Side-chain substitutions in a minibinder against a glutathione transferase

Target, glutathione transferase from Didymodactylos carnosus (possibly one domain of it): MSSYRIIGVSPSTCTQRTLFTAYEREATVELVPLDLMGGAQKKPEHLAKQPFGKIPVLEQQDFVLYESRAIARFINDTATGGQSLVPSDPKQRAIFEQWASLEAGTYNPHIEGLVAQRVFVPMRGGQTDENKVKEHYDALKG

Starting design, a 72-residue minibinder: RRDRRDRRGDRRDRRDEQLDDIVEGNRAFMKRMKRQLKRQPGPNAPDVKLVFLVIKQTLKTIMLMIRLLRRQ

Here is the predicted structure of the unmutated complex.
Amino acid sequence: MSSYRIIGVSPSTCTQRTLFTAYEREATVELVPLDLMGGAQKKPEHLAKQPFGKIPVLEQQDFVLYESRAIARFINDTATGGQSLVPSDPKQRAIFEQWASLEAGTYNPHIEGLVAQRVFVPMRGGQTDENKVKEHYDALKG
Amino acid sequence: RRDRRDRRGDRRDRRDEQLDDIVEGNRAFMKRMKRQLKRQPGPNAPDVKLVFLVIKQTLKTIMLMIRLLRRQ
């Protein structure tokens, strides 16, 4: 059974992305909490692993990897349980990567943009920019 | 005119409308992906299981975060 350490926090969408992949591949994962409130992500020991001060970070023995979508692929490719979530055939893998690029480049920024405008802006006392909401929605719809 | 319940319900009704845009944005993108995948049937339709998993879990995690923030 495959085993991984994920440095992150449970509420993080990026951390959950890696955990869900591990669970789907029936892998053992240890979530190692990081004190984001105390700024641990900006301390030298974390920056040595992730130079942009972000989470999640995967550790497996001496191997260190960041970027949650890369982590998900690594877990998928190295885990031994369940079924692979990505194709092995090079042409099918290329089409998968085409769609993964659309998720990362179109889905994620615009869904997060809707969250920013509808949740975070009002929470900070600001006014939602309805033009930005429309722009994000239109980008998702195509 | 506002959708009216009690004052707490009034805030939640507006927040529910805010979540509607997020949910509908996700639905629009998923519909777009499914339509494009159907246009590539072939003997081995593209296997995009991880992409769909990522999108589903991203939305679930966003909704969980919003629920936790609303309890503050």
């Amino acid at each position: 059974m495959s085993s991984y350490r994920i440095i992150g926090v449970s509420p993080s969408t990026c951390t959950q992305r890696t955990l869900f992949t591990a669970y789907e591949r029936e892998a053992t994962v240890e979530l190692v909490p990081l004190d984001l409130m105390g700024g641990a992500q900006k301390k030298p020991e974390h920056l040595a692993k992730q130079p942009f001060g972000k989470i999640p970070v995967l550790e497996q023995q001496d191997f260190v990897l960041y970027e949650s979508r890369a982590i998900a692929r690594f877990i998928n490719d190295t885990a031994t349980g369940g079924q692979s979530l990505v194709p092995s055939d090079p042409k099918q893998r290329a089409i998968f990567e085409q769609w993964a690029s659309l998720e990362a480049g179109t889905y994620n920024p615009h869904i997060e943009g809707l969250v920013a405008q509808r949740v975070f802006v009002p929470m900070r006392g600001g006014q939602t920019d309805e033009n930005k909401v429309k722009e994000h929605y239109d980008a998702l719809k195509g | 005119r506002r959708d009216r319940r009690d004052r707490r319900g009034d805030r939640r009704d507006r927040r529910d409308e805010q979540l509607d845009d997020i949910v509908e944005g996700n639905r629009a993108f998923m519909k777009r992906m499914k339509r494009q995948l159907k246009r590539q049937p072939g003997p081995n339709a593209p296997d995009v299981k991880l992409v769909f998993l990522v999108i589903k879990q991203t939305l679930k995690t966003i909704m969980l975060m919003i629920r936790l923030l609303r309890r503050q």

The site is mostly helical. The binder's second helix lies along target Trp99, Tyr107, Leu114 and Leu140. Its third helix runs from target Leu85 and Phe96, past Arg17 and Phe20, to Val119 and Phe120. All structures and binding outcomes here are computed predictions, not measurements. Each trial makes substitutions in the best design so far, the incumbent, and is compared with it.

Trial 1 is Ile55Arg, at a third-helix residue that packs against target Glu103 and Tyr107. The substitution is predicted to be severely damaging, and the starting design stays. The complex can no longer be modelled with confidence, so the new contacts are unknown. A long, charged side chain probably fits poorly in this packed spot, even with a glutamate nearby.

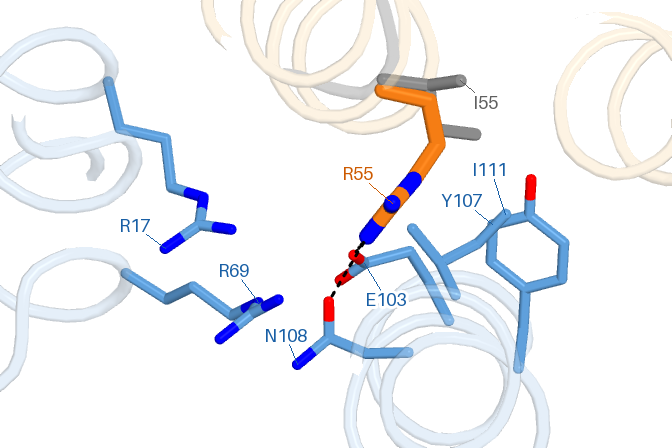
Ile55Arg near target Arg17, Glu103, Tyr107 and Ile111, with the old side chain gray, the new one orange and target residues blue. Only one of the repeated predictions is pictured each time, with dashes for its possible hydrogen bonds; the text goes by what most predictions agree on, which may be fewer bonds.

Trial 2, Leu37Ala, shortens a second-helix side chain resting on target Trp99. The modelled interaction gets much stronger, and this design becomes the incumbent. Ala37 still touches Trp99, while binder Thr58 loses its hydrogen bond to target Arg17. A smaller residue may let the helix settle more comfortably against the ring, though the contacts alone do not explain so large a gain.

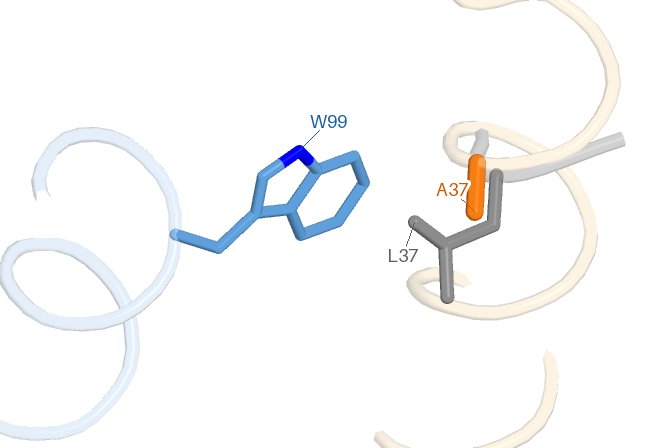
Leu37Ala beside target Trp99.

Trial 3 combines Arg15Ala, Asp21Ile and Asn26His in the second helix. Arg15 has no lasting target contact, Asp21 forms a salt bridge with target Arg118 and touches Val133, and Asn26 packs and hydrogen-bonds with target Tyr107. The result ranks better, and all three are carried forward. Ala15 makes no steady contact, and His26 keeps both interactions with Tyr107. Ile21 trades the salt bridge for packing against target Leu114, Arg118, Val133 and Tyr137. Covering this largely nonpolar patch is a plausible benefit, but no substitution is isolated.

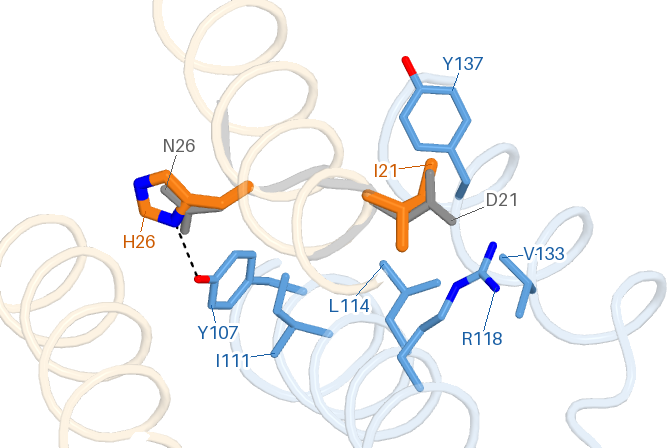
Asp21Ile and Asn26His with target Tyr107, Leu114, Arg118, Val133 and Tyr137.

Trial 4 tests Met33Leu, at another residue lying on target Trp99. It is predicted to be tolerated, with no real gain, so Met33 stays. Leucine packs on the same ring, suggesting that either nonpolar side chain serves. Binder Asp47 loses its backbone hydrogen bond to target Gln92 at little apparent cost.

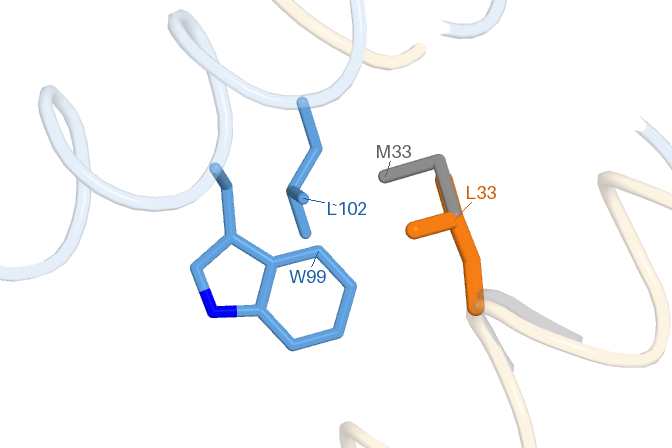
Met33Leu next to target Trp99 and Leu102.

Trial 5 brings together Ile22Ala, Arg32Lys and Val51Leu. Ile22 packs on target Ile111, Leu114 and Val115; Arg32 hydrogen-bonds to the backbone of target Ala139 and Leu140; Val51 sits against target Phe96, Trp99 and Ala100. This variant is a poorer predicted binder and is dropped. Ala22 reaches only Leu114, and Lys32 loses the hydrogen bonds. Leu51 keeps its partners, but nearby binder Val48 leaves Phe96 and Trp99. Thinner packing, lost bonds or crowding could each contribute.

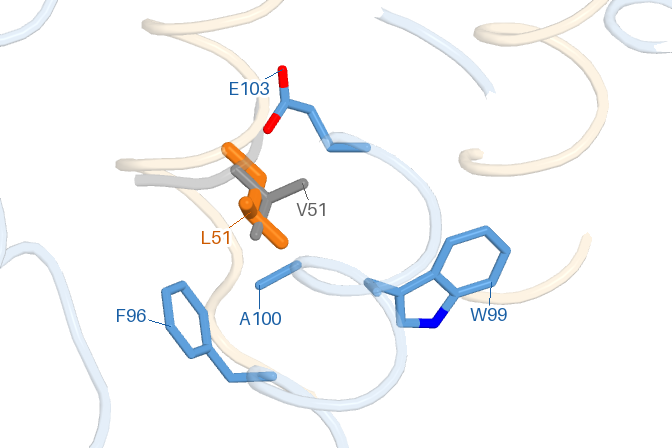
Val51Leu among target Phe96, Trp99, Ala100 and Glu103.

In trial 6, Lys49Arg replaces a residue that packs on target Leu85 early in the third helix. The ranking hardly moves, and the incumbent holds. Arg49 keeps that packing and adds hydrogen bonds to target Gln83 and the Ser84 backbone, while binder Asp47 loses its bond to target Gln92. The new bonds may do little more than replace bonds to water.

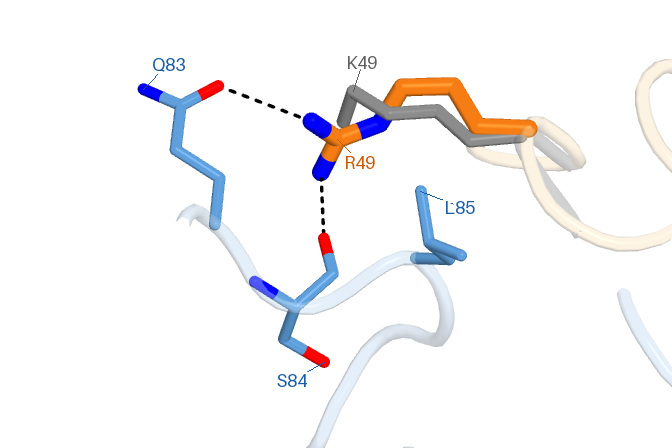
Lys49Arg with target Gln83, Ser84 and Leu85.

Trial 7 is Lys31Arg, at a second-helix position with no steady target contact. Predicted binding is essentially unchanged, and Lys31 stays. Arginine finds no partner either, and it preserves the charge, so the target probably senses little difference.

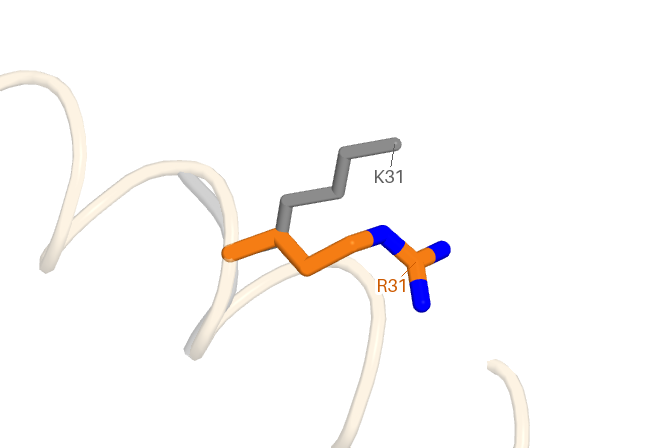
Lys31Arg, with no target residue close enough to draw.

Trial 8 makes His26Asn, Ala28Leu and Ile55Thr. His26 hydrogen-bonds to target Tyr107, Ala28 touches target Lys141, and Ile55 packs on target Glu103 and Tyr107. The combination ranks far worse and is set aside. Asn26 and Thr55 keep the same partners and Leu28 adds target Tyr137, but binder Ile21 slips off target Leu114 and Val133. Leucine may displace the second helix, or threonine may offer too little nonpolar surface. The latter would agree with the arginine result at 55, though the effects cannot be separated here.

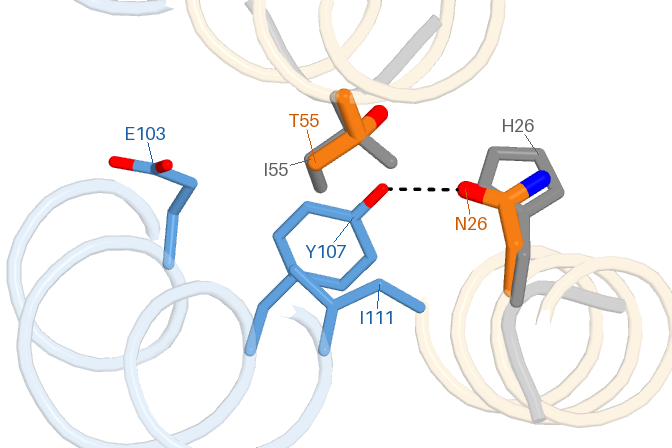
Ile55Thr and His26Asn near target Glu103, Tyr107 and Ile111.

Trial 9 joins Val51Leu, Leu59Ile and Leu69Asp in the third helix. Val51 packs on target Phe96, Trp99 and Ala100, Leu59 grazes target Tyr107, and Leu69 brushes target Val119, Phe120 and Met123. The modelled interaction gets much weaker, and none is kept. Leu51 and Ile59 contact much what their predecessors did, whereas Asp69 has no steady partner. Binder Ile21 and Ile22 both lose some packing. A carboxylate beside a nonpolar patch is one suspect. Extra bulk at 51 is another, although Val51Leu has appeared only in combinations.

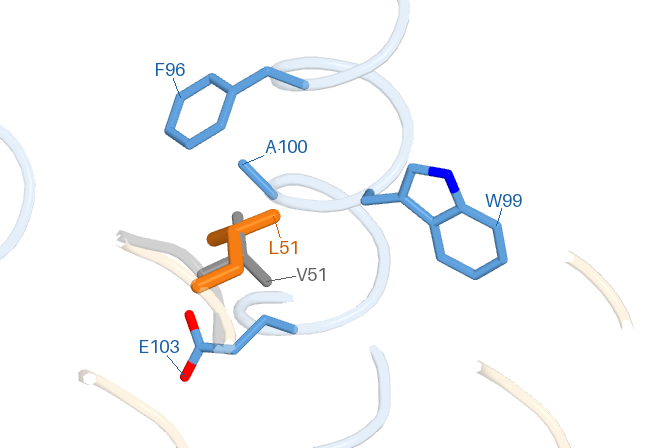
Val51Leu with target Phe96, Trp99, Ala100 and Glu103.

Trial 10, Gln57Val, alters a residue lying against target Phe20. The substitution is predicted to be neutral, leaving the incumbent in place. Val57 keeps Phe20 and also touches target Gln16. Glutamine's methylene groups may already supply the packing this ring needs.

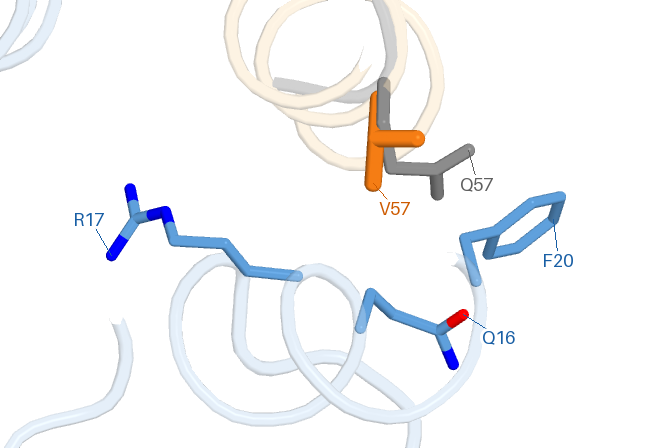
Gln57Val beside target Gln16, Arg17 and Phe20.

Trial 11 consists of Leu19His, Thr58Val and Leu59Phe. Leu19 lightly touches target Val119, Thr58 packs on target Tyr107, and Leu59 just reaches that same ring. The design ranks worse and is discarded. His19 makes no steady contact, Val58 packs on target Thr13 and Arg17 in place of Tyr107, and Phe59 gains nothing from its larger size. Reduced cover of Tyr107 or Val119 could be responsible.

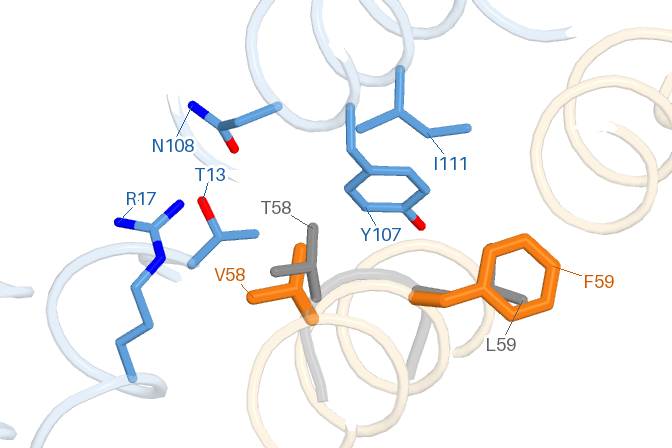
Thr58Val and Leu59Phe near target Thr13, Arg17, Tyr107 and Ile111.

Trial 12 is Phe29Asn, at a second-helix ring that packs against target Leu102, Thr106, Tyr107 and Leu140. A far poorer predicted binder results, so Phe29 stays. Asn29 hydrogen-bonds to the Leu140 backbone and still touches Tyr107 and Leu140, but no longer reaches Leu102 or Thr106. Binder Ile21 also loses target Leu114. One hydrogen bond apparently cannot replace a large ring filling a mostly hydrophobic pocket.

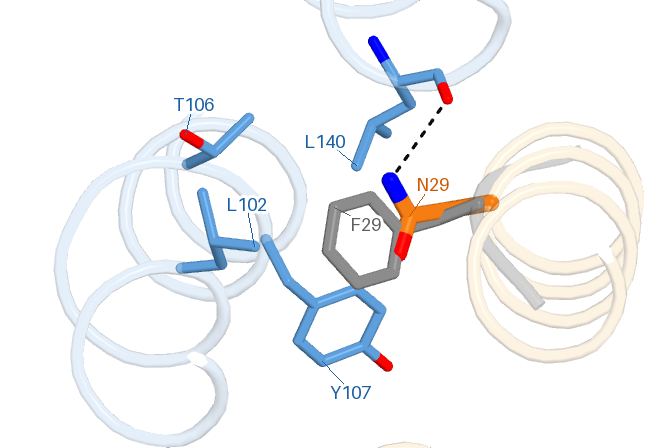
Phe29Asn among target Leu102, Thr106, Tyr107 and Leu140.

Trial 13, Leu68Met, changes a residue that only skims target Pro11. It ranks level with the incumbent and is not adopted. Met68 makes the same faint contact, as might be expected of a similar side chain at the rim.

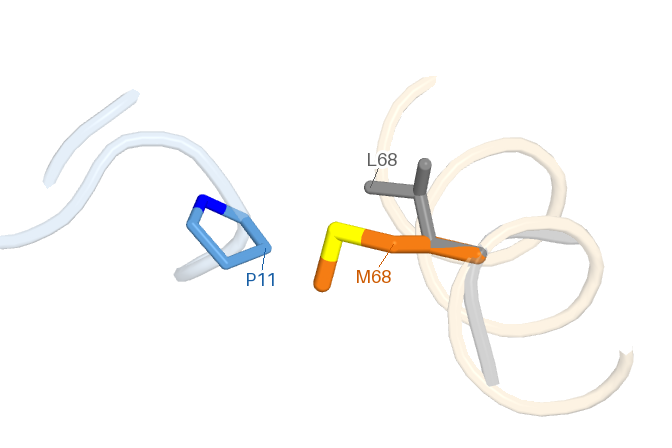
Leu68Met near target Pro11.

Trial 14 groups Leu19Glu, Leu50Ser and Ile66Phe. Leu19 grazes target Val119 and Ile66 packs on it. Leu50 nestles among target Ala72, Leu85, Val86 and Phe96, with a backbone hydrogen bond to Leu85. Together the substitutions are predicted to be damaging, and the incumbent remains. Glu19 has no steady contact, and Phe66 stays on Val119. Ser50 bonds to the Leu85 backbone but gives up the other three partners, while binder Ile21 and Phe29 lose some packing. Emptying the pocket at 50 is a likely cause, though it is not tested alone.

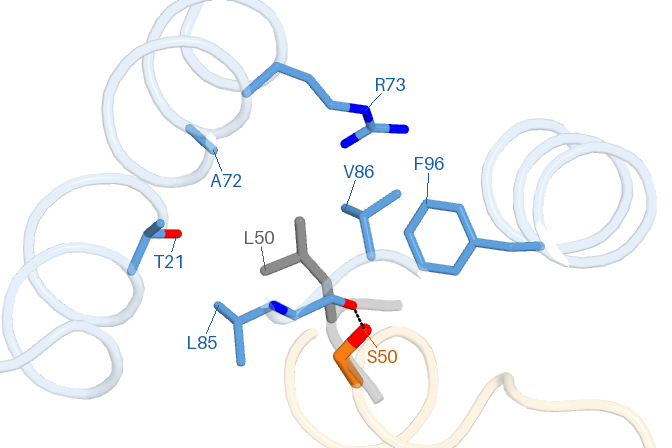
Leu50Ser with target Ala72, Leu85, Val86 and Phe96.

Trial 15 tries Met65Arg, where methionine packs on target Phe120. The model predicts that this is tolerated without benefit, and Met65 is retained. Arg65 leaves Phe120, forming a salt bridge with target Glu112 and a hydrogen bond to the backbone of target Pro11. The polar gains seem roughly to offset the lost packing.

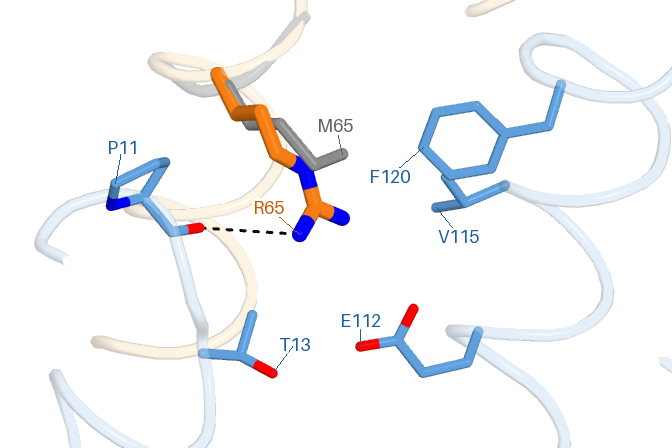
Met65Arg near target Pro11, Glu112 and Phe120.

Trial 16 is Ala28Pro, at a second-helix residue touching target Lys141. The modelled interaction weakens, so alanine stays. Pro28 keeps that contact and binder Arg32 gains a bond to the Lys141 backbone, but binder Ile21 loses target Leu114 and Val133, and binder Ile22 loses target Ile111. Proline cannot donate a helical hydrogen bond and may distort the helix. The leucine-containing variant loses the same Ile21 contacts, so this position may influence how the helix seats.

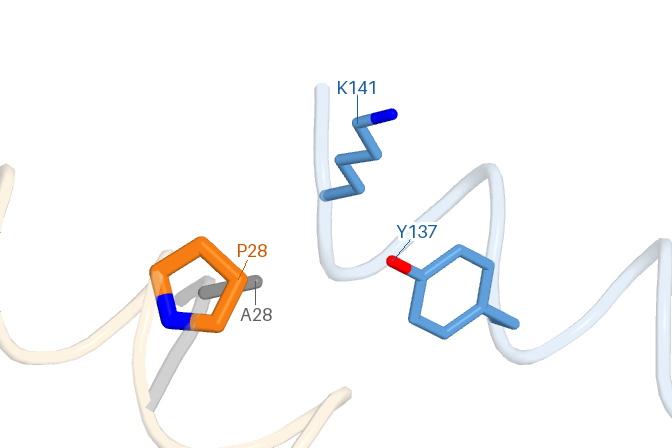
Ala28Pro beside target Tyr137 and Lys141.

The best design overall comes from trial 3 and carries Arg15Ala, Asp21Ile, Asn26His and Leu37Ala. It ranks far better than the start, and its interface is predicted with confidence.

Final design: RRDRRDRRGDRRDRADEQLDIIVEGHRAFMKRMKRQAKRQPGPNAPDVKLVFLVIKQTLKTIMLMIRLLRRQ

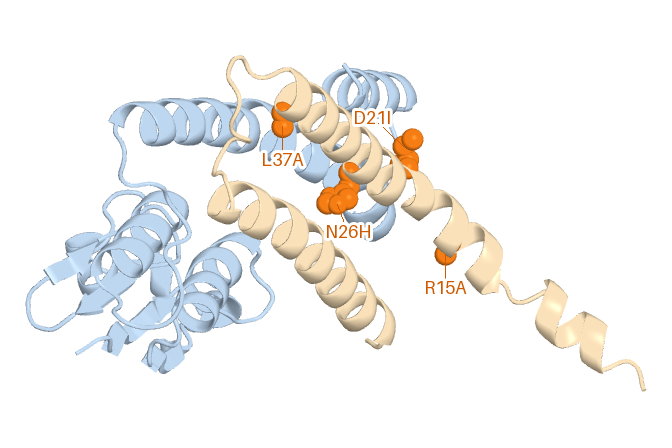
The final complex, with the target pale blue, the binder pale orange and side chains that differ from the start as orange spheres.

The predictions favor two helices laying well-fitted nonpolar side chains across this target. Single substitutions give the clearest guidance: a large hydrophobic ring at binder 29 against target Leu102 and Tyr107, isoleucine over arginine at 55, alanine over leucine at 37 beside target Trp99, and alanine over proline at 28.

Combined substitutions suggest, less firmly, isoleucines at binder 21 and 22 over the patch around target Leu114, and leucine at 50 and valine at 51 against target Phe96. They also favor arginine at 32 bonding to the target backbone and histidine at 26 against target Tyr107. Binder positions 31, 33, 49, 57, 65 and 68 accept the alternatives tried, and new polar bonds at 49 and 65 bring no predicted gain. The predictions argue against small polar or charged residues in the packed positions, and against changes that lift binder Ile21 off its patch.